Designing a minibinder against a bacterial Roadblock/LAMTOR2 protein

The target is a bacterial Roadblock/LAMTOR2 domain-containing protein, possibly just one domain of it. Its site combines an exposed strand edge with a largely hydrophobic helical surface bordered by charges.

Target sequence: MADINDICSEIVRNVDGALGCAVVDLNSGLLLGVSHNVPYFTQSYLDAVAAAAVDMFRGRTVTAVEDMISNMRGSPKKHMIKEVQMTTDNTMHFMIVLPDKPNSLVVLVTSKKVNLGMGWSSLRMALPKLNPLCP

The starting minibinder, 65 residues long: SKKYDLDDYDYSLIVKADGEEYELYYSEKTETLLMVYIENREQKLVEVQNPESYLIKLKGIDENQ

Predicted complex (target, then binder):
């Protein structure tokens, strides 16, 4: 029976340039599963990254963005942001909230030479497998 | 219309909310986050107040690659 770590590993294997994939509980900030090929990713380091991902989806900065979007639409709403693609100096980050599990977040980190379509496709293909395993 | 020099911004994000996409740009130097949208065929930028420092934590992963 595949667990969350196994599914993360599948994503990392299927995406050229992938560095790691994790599933984060947005309520607790804990890693539900992870797979990576980066030797310096200690548990402490991964825990800090998970906390940063929670801040990205539930922190004050994203809440301000959601408030602006809600005001433009004339309807207050929170937790509307489900997907984020972030480009940094050296990496690409793909982040998606599970459709039926609004507090379970999947994060894929890759090199910037990644095929964007493959990154998103691999994540989306994993969602049905992850959904029954996440809270 | 205000013009922006996006070369001064270190991070770009595409944020998807209910089927709509929004572009955001973050500058570590000025600690500002801008949201870009189109209104009446004119590009608009809005500064998001008090952006959190967690973008710096994610950059730390980037630097240790």
């Amino acid at each position: 029976m595949a667990d969350i770590n196994d599914i993360c590993s599948e994503i990392v294997r299927n995406v050229d340039g992938a560095l790691g994939c994790a599933v984060v509980d947005l309520n607790s900030g804990l890693l539900l599963g992870v797979s990576h090929n980066v030797p310096y990713f200690t548990q402490s380091y991964l825990d800090a990254v998970a906390a940063a991902a929670v801040d990205m989806f539930r922190g004050r900065t994203v809440t301000a963005v959601e408030d602006m979007i809600s005001n433009m639409r004339g309807s207050p709403k929170k937790h509307m942001i489900k997907e984020v693609q972030m480009t940094t100096d050296n990496t690409m980050h793909f982040m998606i909230v599970l459709p039926d599990k609004p507090n379970s977040l999947v994060v894929l980190v890759t090199s910037k030479k990644v095929n964007l379509g493959m990154g998103w496709s691999s994540l989306r293909m994993a969602l049905p497998k992850l959904n029954p395993l996440c809270p | 219309s205000k013009k922006y020099d996006l070369d001064d911004y270190d991070y770009s994000l595409i944020v998807k909310a209910d089927g709509e996409e929004y572009e955001l740009y973050y500058s570590e130097k000025t600690e500002t986050l801008l949201m870009v949208y189109i209104e009446n065929r004119e590009q608009k930028l809005v500064e998001v107040q008090n952006p959190e420092s967690y973008l710096i934590k994610l950059k730390g992963i980037d630097e240790n690659q």

The binder's first strand pairs with the target backbone between Lys82 and Thr87. Its sheet covers the target helix bearing Val65, Met68, Ile69 and Met72, and its own helix lies near target Ala52 and Met56. All structures and outcomes here are computed, and none has been checked by experiment. Each step makes one or more swaps in the running best, and only improvements are carried forward.

The first step is D18H/L33N, and predicted affinity decreases. Binder Asp18 had formed salt bridges with target Arg73 and Lys77, which histidine cannot replace. That is a plausible cause, but the variant cannot be placed reliably on the target, and either swap could be responsible.

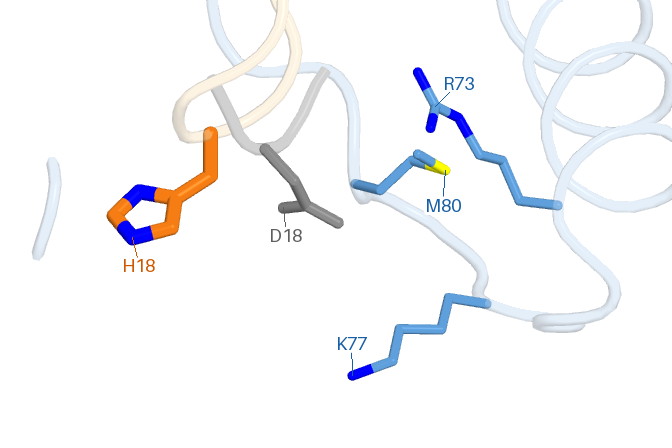
D18H beside target Arg73, Lys77 and Met80, with the old side chain gray, the new one orange and target residues blue. Here and below, any dashes link polar atoms that lie close in one sampled model; only those that persist from model to model count as bonds in the text.

With S12K/E63G, computed binding goes up, giving a new running best. Binder residue 12 keeps its backbone hydrogen bond to target Thr87, residue 63 has no lasting contact either way, and binder Glu52 lets go of target Arg60. These contacts do not explain the gain.

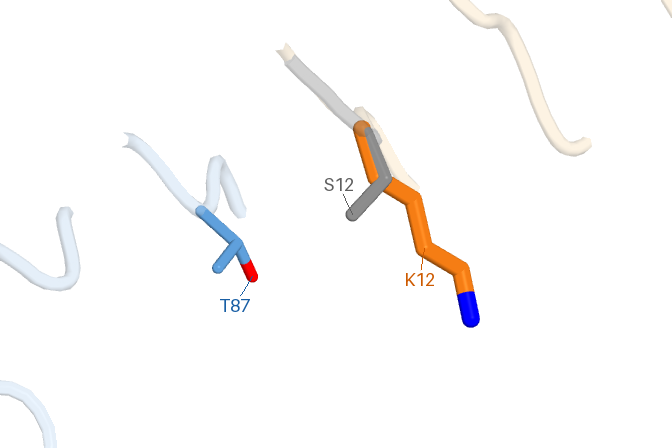
S12K next to target Thr87.

M35F increases predicted affinity and is kept. The binder's methionine already lay against target Met68, Ile69 and Met72; phenylalanine holds these and also reaches Val65. The broad, rigid ring probably covers this hydrophobic helix face more fully.

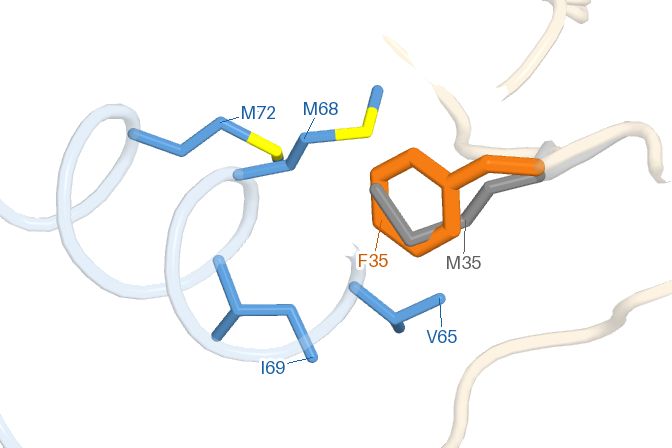
M35F with target Val65, Met68, Ile69 and Met72.

Q49P/G60I sends computed binding up, and both swaps stay. Binder Pro49 rests against target Ala64, where glutamine had no stable contact, and binder Ile60 grazes target Tyr45 and Val49. Binder Asn50 also engages target Arg60 and Thr61, although binder Ile61 loses a backbone hydrogen bond to target Tyr45. Proline may steady its loop, but the credit cannot be divided.

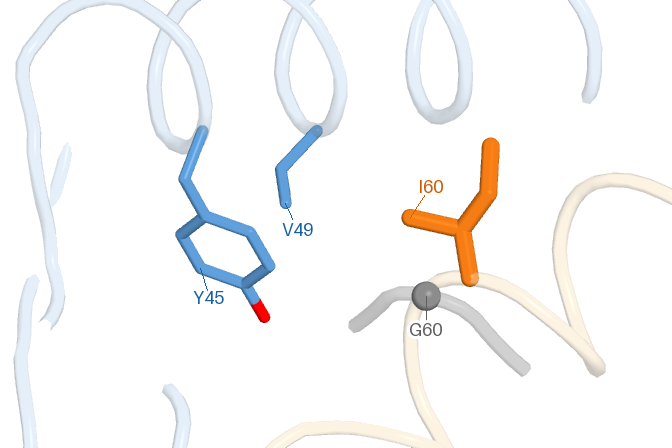
G60I near target Tyr45 and Val49.

Next comes K12V, and predicted affinity decreases, so lysine stays. The backbone bond to target Thr87 survives, while binder Leu24 loses touch with target Val65. Serine, lysine and valine all make that same bond, so it cannot account for their differences.

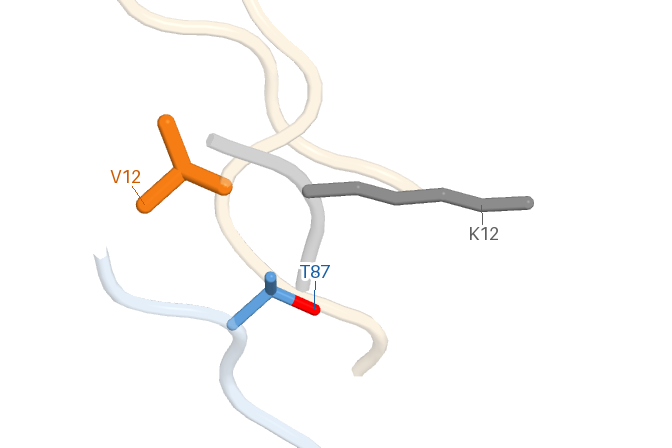
K12V alongside target Thr87.

After L33Y/F35L, computed binding goes down sharply, and no dependable bound arrangement emerges. Leucine may cover less of the target helix than binder Phe35 did, and tyrosine may crowd the spot where binder Leu33 only brushed target Thr61. Both ideas are conjecture.

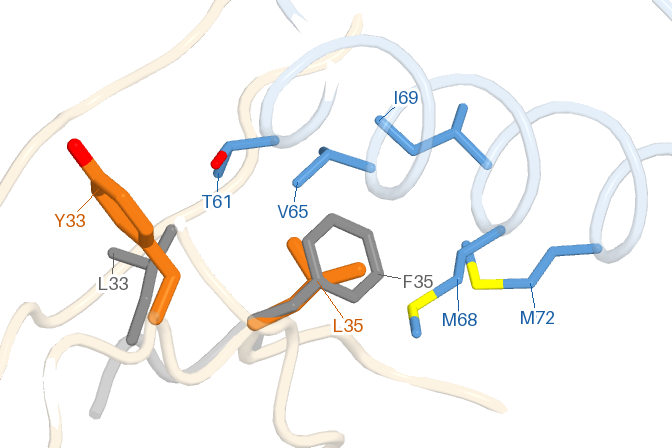
F35L and L33Y with target Thr61, Val65, Met68, Ile69 and Met72.

D18F/K57R decreases predicted affinity. Binder Phe18 lies against target Ile69, Arg73, Lys77 and Met80, but the aspartate's salt bridges are gone, as is the backbone hydrogen bond from binder Ala17 to target Arg73. Binder Arg57 also lacks the lysine's bridge to target Asp55. The added packing apparently fails to repay these polar losses.

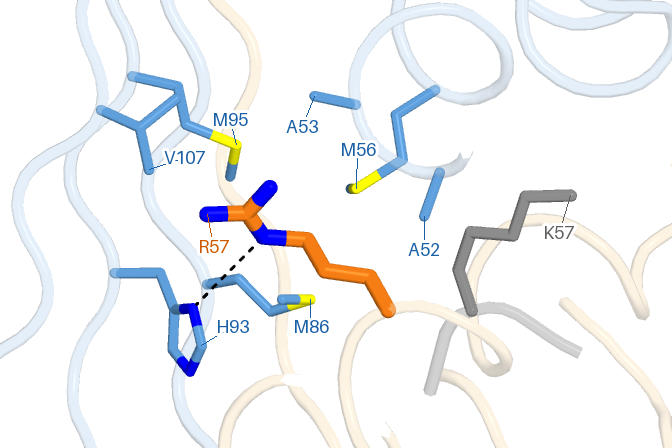
K57R among target Ala52, Met56, Met86 and His93.

I61M leaves computed binding about the same and is not adopted. Either side chain leans on target His93, so methionine finds no new partner here. Binder Asp62 picks up contact with target Asn90, to no evident benefit.

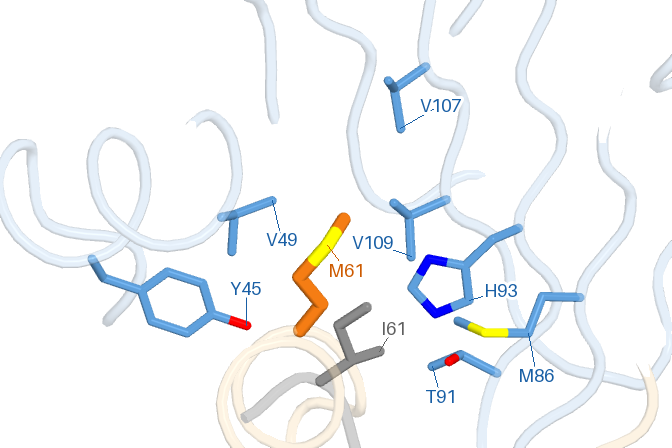
I61M with target Tyr45, Val49, Met86 and His93.

With F35I/N64S, predicted affinity decreases. Binder Ile35 retains target Met68 and Ile69 but gives up Val65 and Met72, while binder residue 64 loses only glancing contacts. The salt bridge from binder Lys57 to target Asp55 also disappears. Isoleucine's shorter reach is a likely contributor, though it is not tested alone.

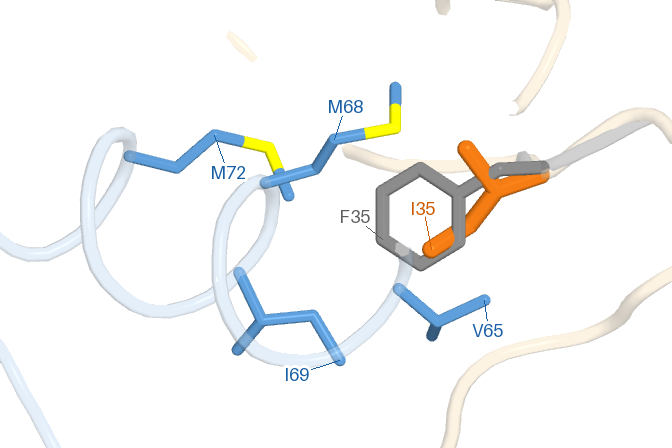
F35I facing target Val65, Met68, Ile69 and Met72.

A17R/D62Q takes computed binding down. Binder Arg17 gains a hydrogen bond to target Ser70, but target Arg73 loses both its bond to that residue's backbone and its salt bridge with binder Asp18. Binder Gln62 removes a like-charge pairing with target Asp89, yet no longer sits against target Thr88. Either loss could matter.

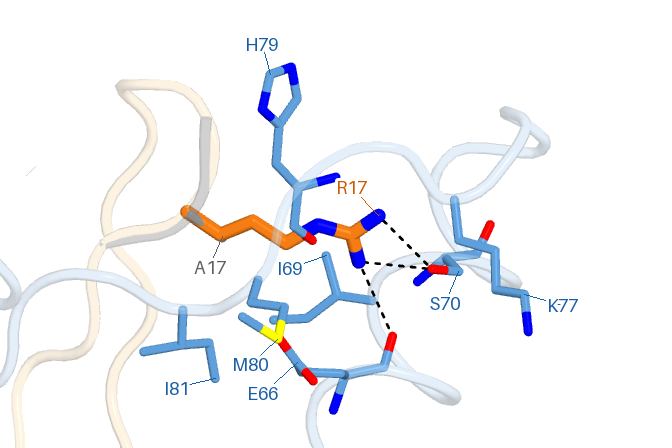
A17R amid target Ile69, Ser70, Met80 and Ile81.

For E31D/K57W, predicted affinity is essentially unchanged, and the running best stands. Binder Trp57 enters a hydrophobic pocket that includes target Val49, Ala52, Met56, Met86, Met95 and Val107, and hydrogen-bonds to target His93. Losing the lysine's salt bridge to target Asp55 may offset that burial. Binder residue 31 stays out of the interface.

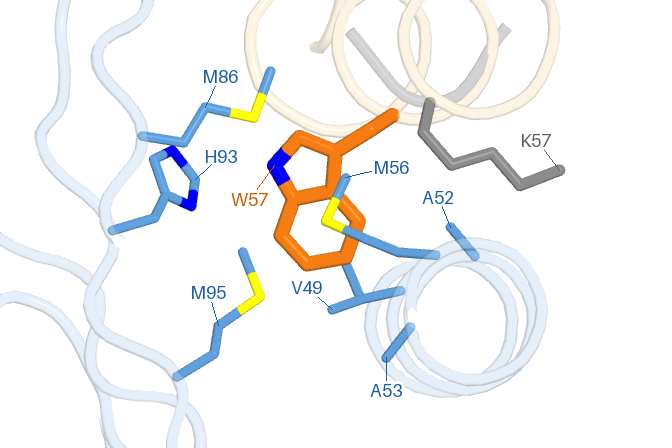
K57W with target Val49, Ala52, Met56, Met86, His93 and Met95.

L45I/K57S makes computed binding go up and becomes the running best. Binder Ser57 replaces the salt bridge to target Asp55 with a hydrogen bond, and binder Ile60 and Ile61 now meet target Ala52. A small polar residue may let the helix settle closer while still satisfying the aspartate. Binder Ile45 makes no lasting contact, but could contribute through the fold.

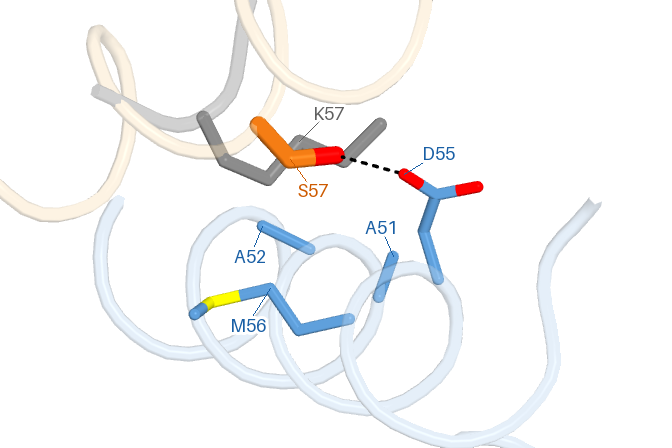
K57S beside target Ala51, Ala52, Asp55 and Met56.

On making R41G/I61M, predicted affinity increases, and the pair is carried forward. Binder Ile61 was by now touching target Ala52, Met56, Met86 and His93; methionine adds Val49, Ala53 and Met95, plus a backbone hydrogen bond to His93. The same swap was neutral earlier, so binder Ser57 may have opened the way into this pocket. Binder Gly41 lies outside the interface, though its share cannot be excluded.

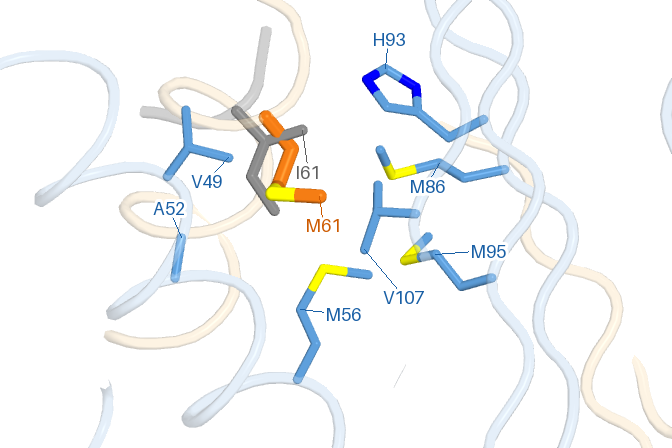
I61M among target Val49, Ala52, Met56, Met86, His93 and Met95.

L13F brings computed binding down. Binder Leu13 sat against target Val84 and Met86; the ring keeps Met86 but trades Val84 for Met56. Binder Ser57 also loses its packing against target Asp55. Despite new hydrogen bonds elsewhere, the extra bulk seems to disturb the fit between strand and helix.

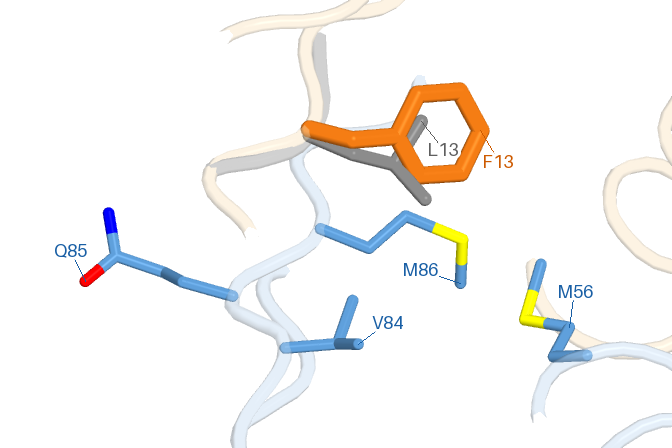
L13F near target Met56, Val84 and Met86.

With Y26A/E31Q/N40D, predicted affinity increases, so all three are kept. None of these binder positions touches the target consistently before or after, and binder Val15, Leu24 and Val48 actually shed some packing. The contacts leave this improvement unexplained.

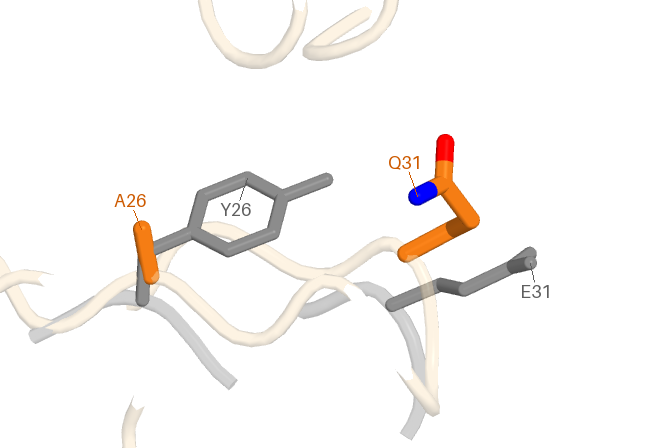
Y26A and E31Q, with no target residue near enough to draw.

Computed binding goes down with K16R/L33N. Binder Arg16 preserves the strand pairing, gains a salt bridge to target Glu83 and reaches Trp120, but remains near the like charge of target Arg124. Binder Asn33 skims target Thr61 as leucine did, while binder Tyr54 and Leu58 lose hydrophobic contacts. Both steps containing L33N fare worse, hinting that the leucine supports the binder's fold.

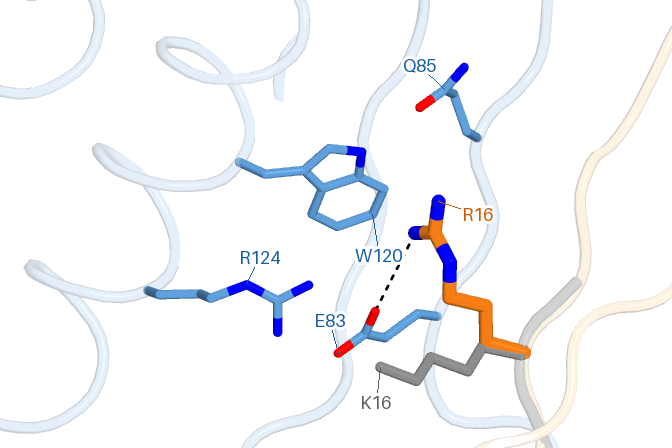
K16R with target Glu83, Gln85, Trp120 and Arg124.

I14Q/D62Y decreases predicted affinity. Binder Gln14 keeps the backbone pairing with target Gln85 but exchanges packing for a further hydrogen bond. Binder Tyr62 still touches target Thr88, without the aspartate's hydrogen bond. Losing that bond, or the strand-favoring isoleucine, could explain the drop.

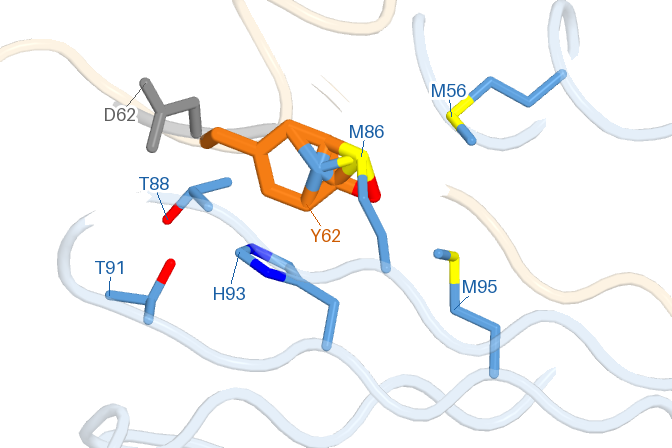
D62Y near target Met86, Thr88, Thr91 and His93.

Under F35M/Y54F/G63L, computed binding goes down. Binder Met35 loses target Val65 and Met72, in keeping with the earlier gain from phenylalanine. Binder Phe54 retains the tyrosine's contacts, and binder Leu63 reaches target Phe41, Tyr45 and Thr91, but binder Met61 slips away from target Val49. Losing the ring at position 35 probably accounts for at least part of the decline.

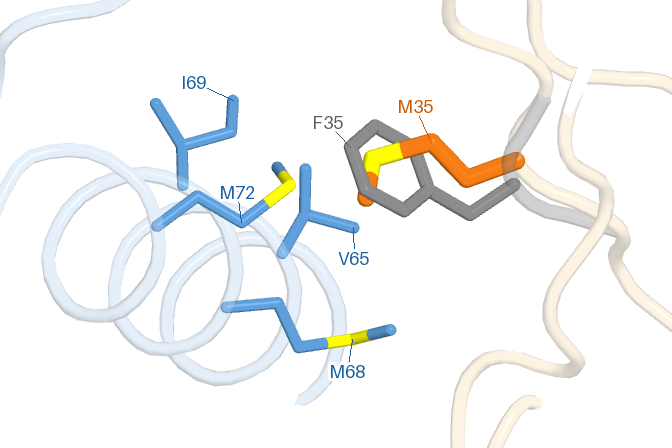
F35M against target Val65, Met68, Ile69 and Met72.

The best design overall carries S12K/Y26A/E31Q/M35F/N40D/R41G/L45I/Q49P/K57S/G60I/I61M/E63G. Its predicted binding is far better than the start's, and its interface is modelled with confidence.

Final sequence: SKKYDLDDYDYKLIVKADGEEYELYASEKTQTLLFVYIEDGEQKIVEVPNPESYLISLKIMDGNQ

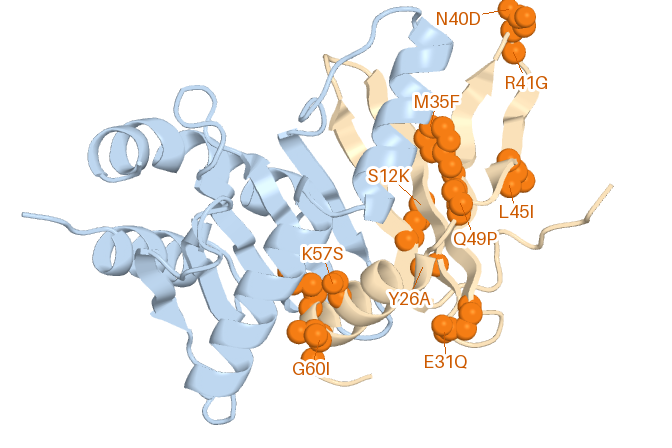
The final complex, with the target pale blue, the binder pale orange and side chains that differ from the start as orange spheres.

The predictions favor a binder whose residues 12 to 16 pair with the target's strand edge, with lysine over valine at 12 and leucine over phenylalanine at 13. They favor phenylalanine at binder position 35, spanning target Val65, Met68, Ile69 and Met72, the one gain traced to a single swap.

On the weaker evidence of combined swaps, they favor a small Ala17 and an acidic Asp18 in the binder, facing target Arg73 and Lys77, and proline in the loop at 49. Along the binder helix they prefer a small hydrogen-bonding residue at 57 for target Asp55, a hydrophobic one at 60, a flexible methionine at 61 for the pocket around target Met56, His93 and Met95, and aspartate at 62 for target Thr88. They argue against smaller side chains at binder position 35, asparagine or tyrosine at 33, and giving up established polar contacts merely to bury more bulk.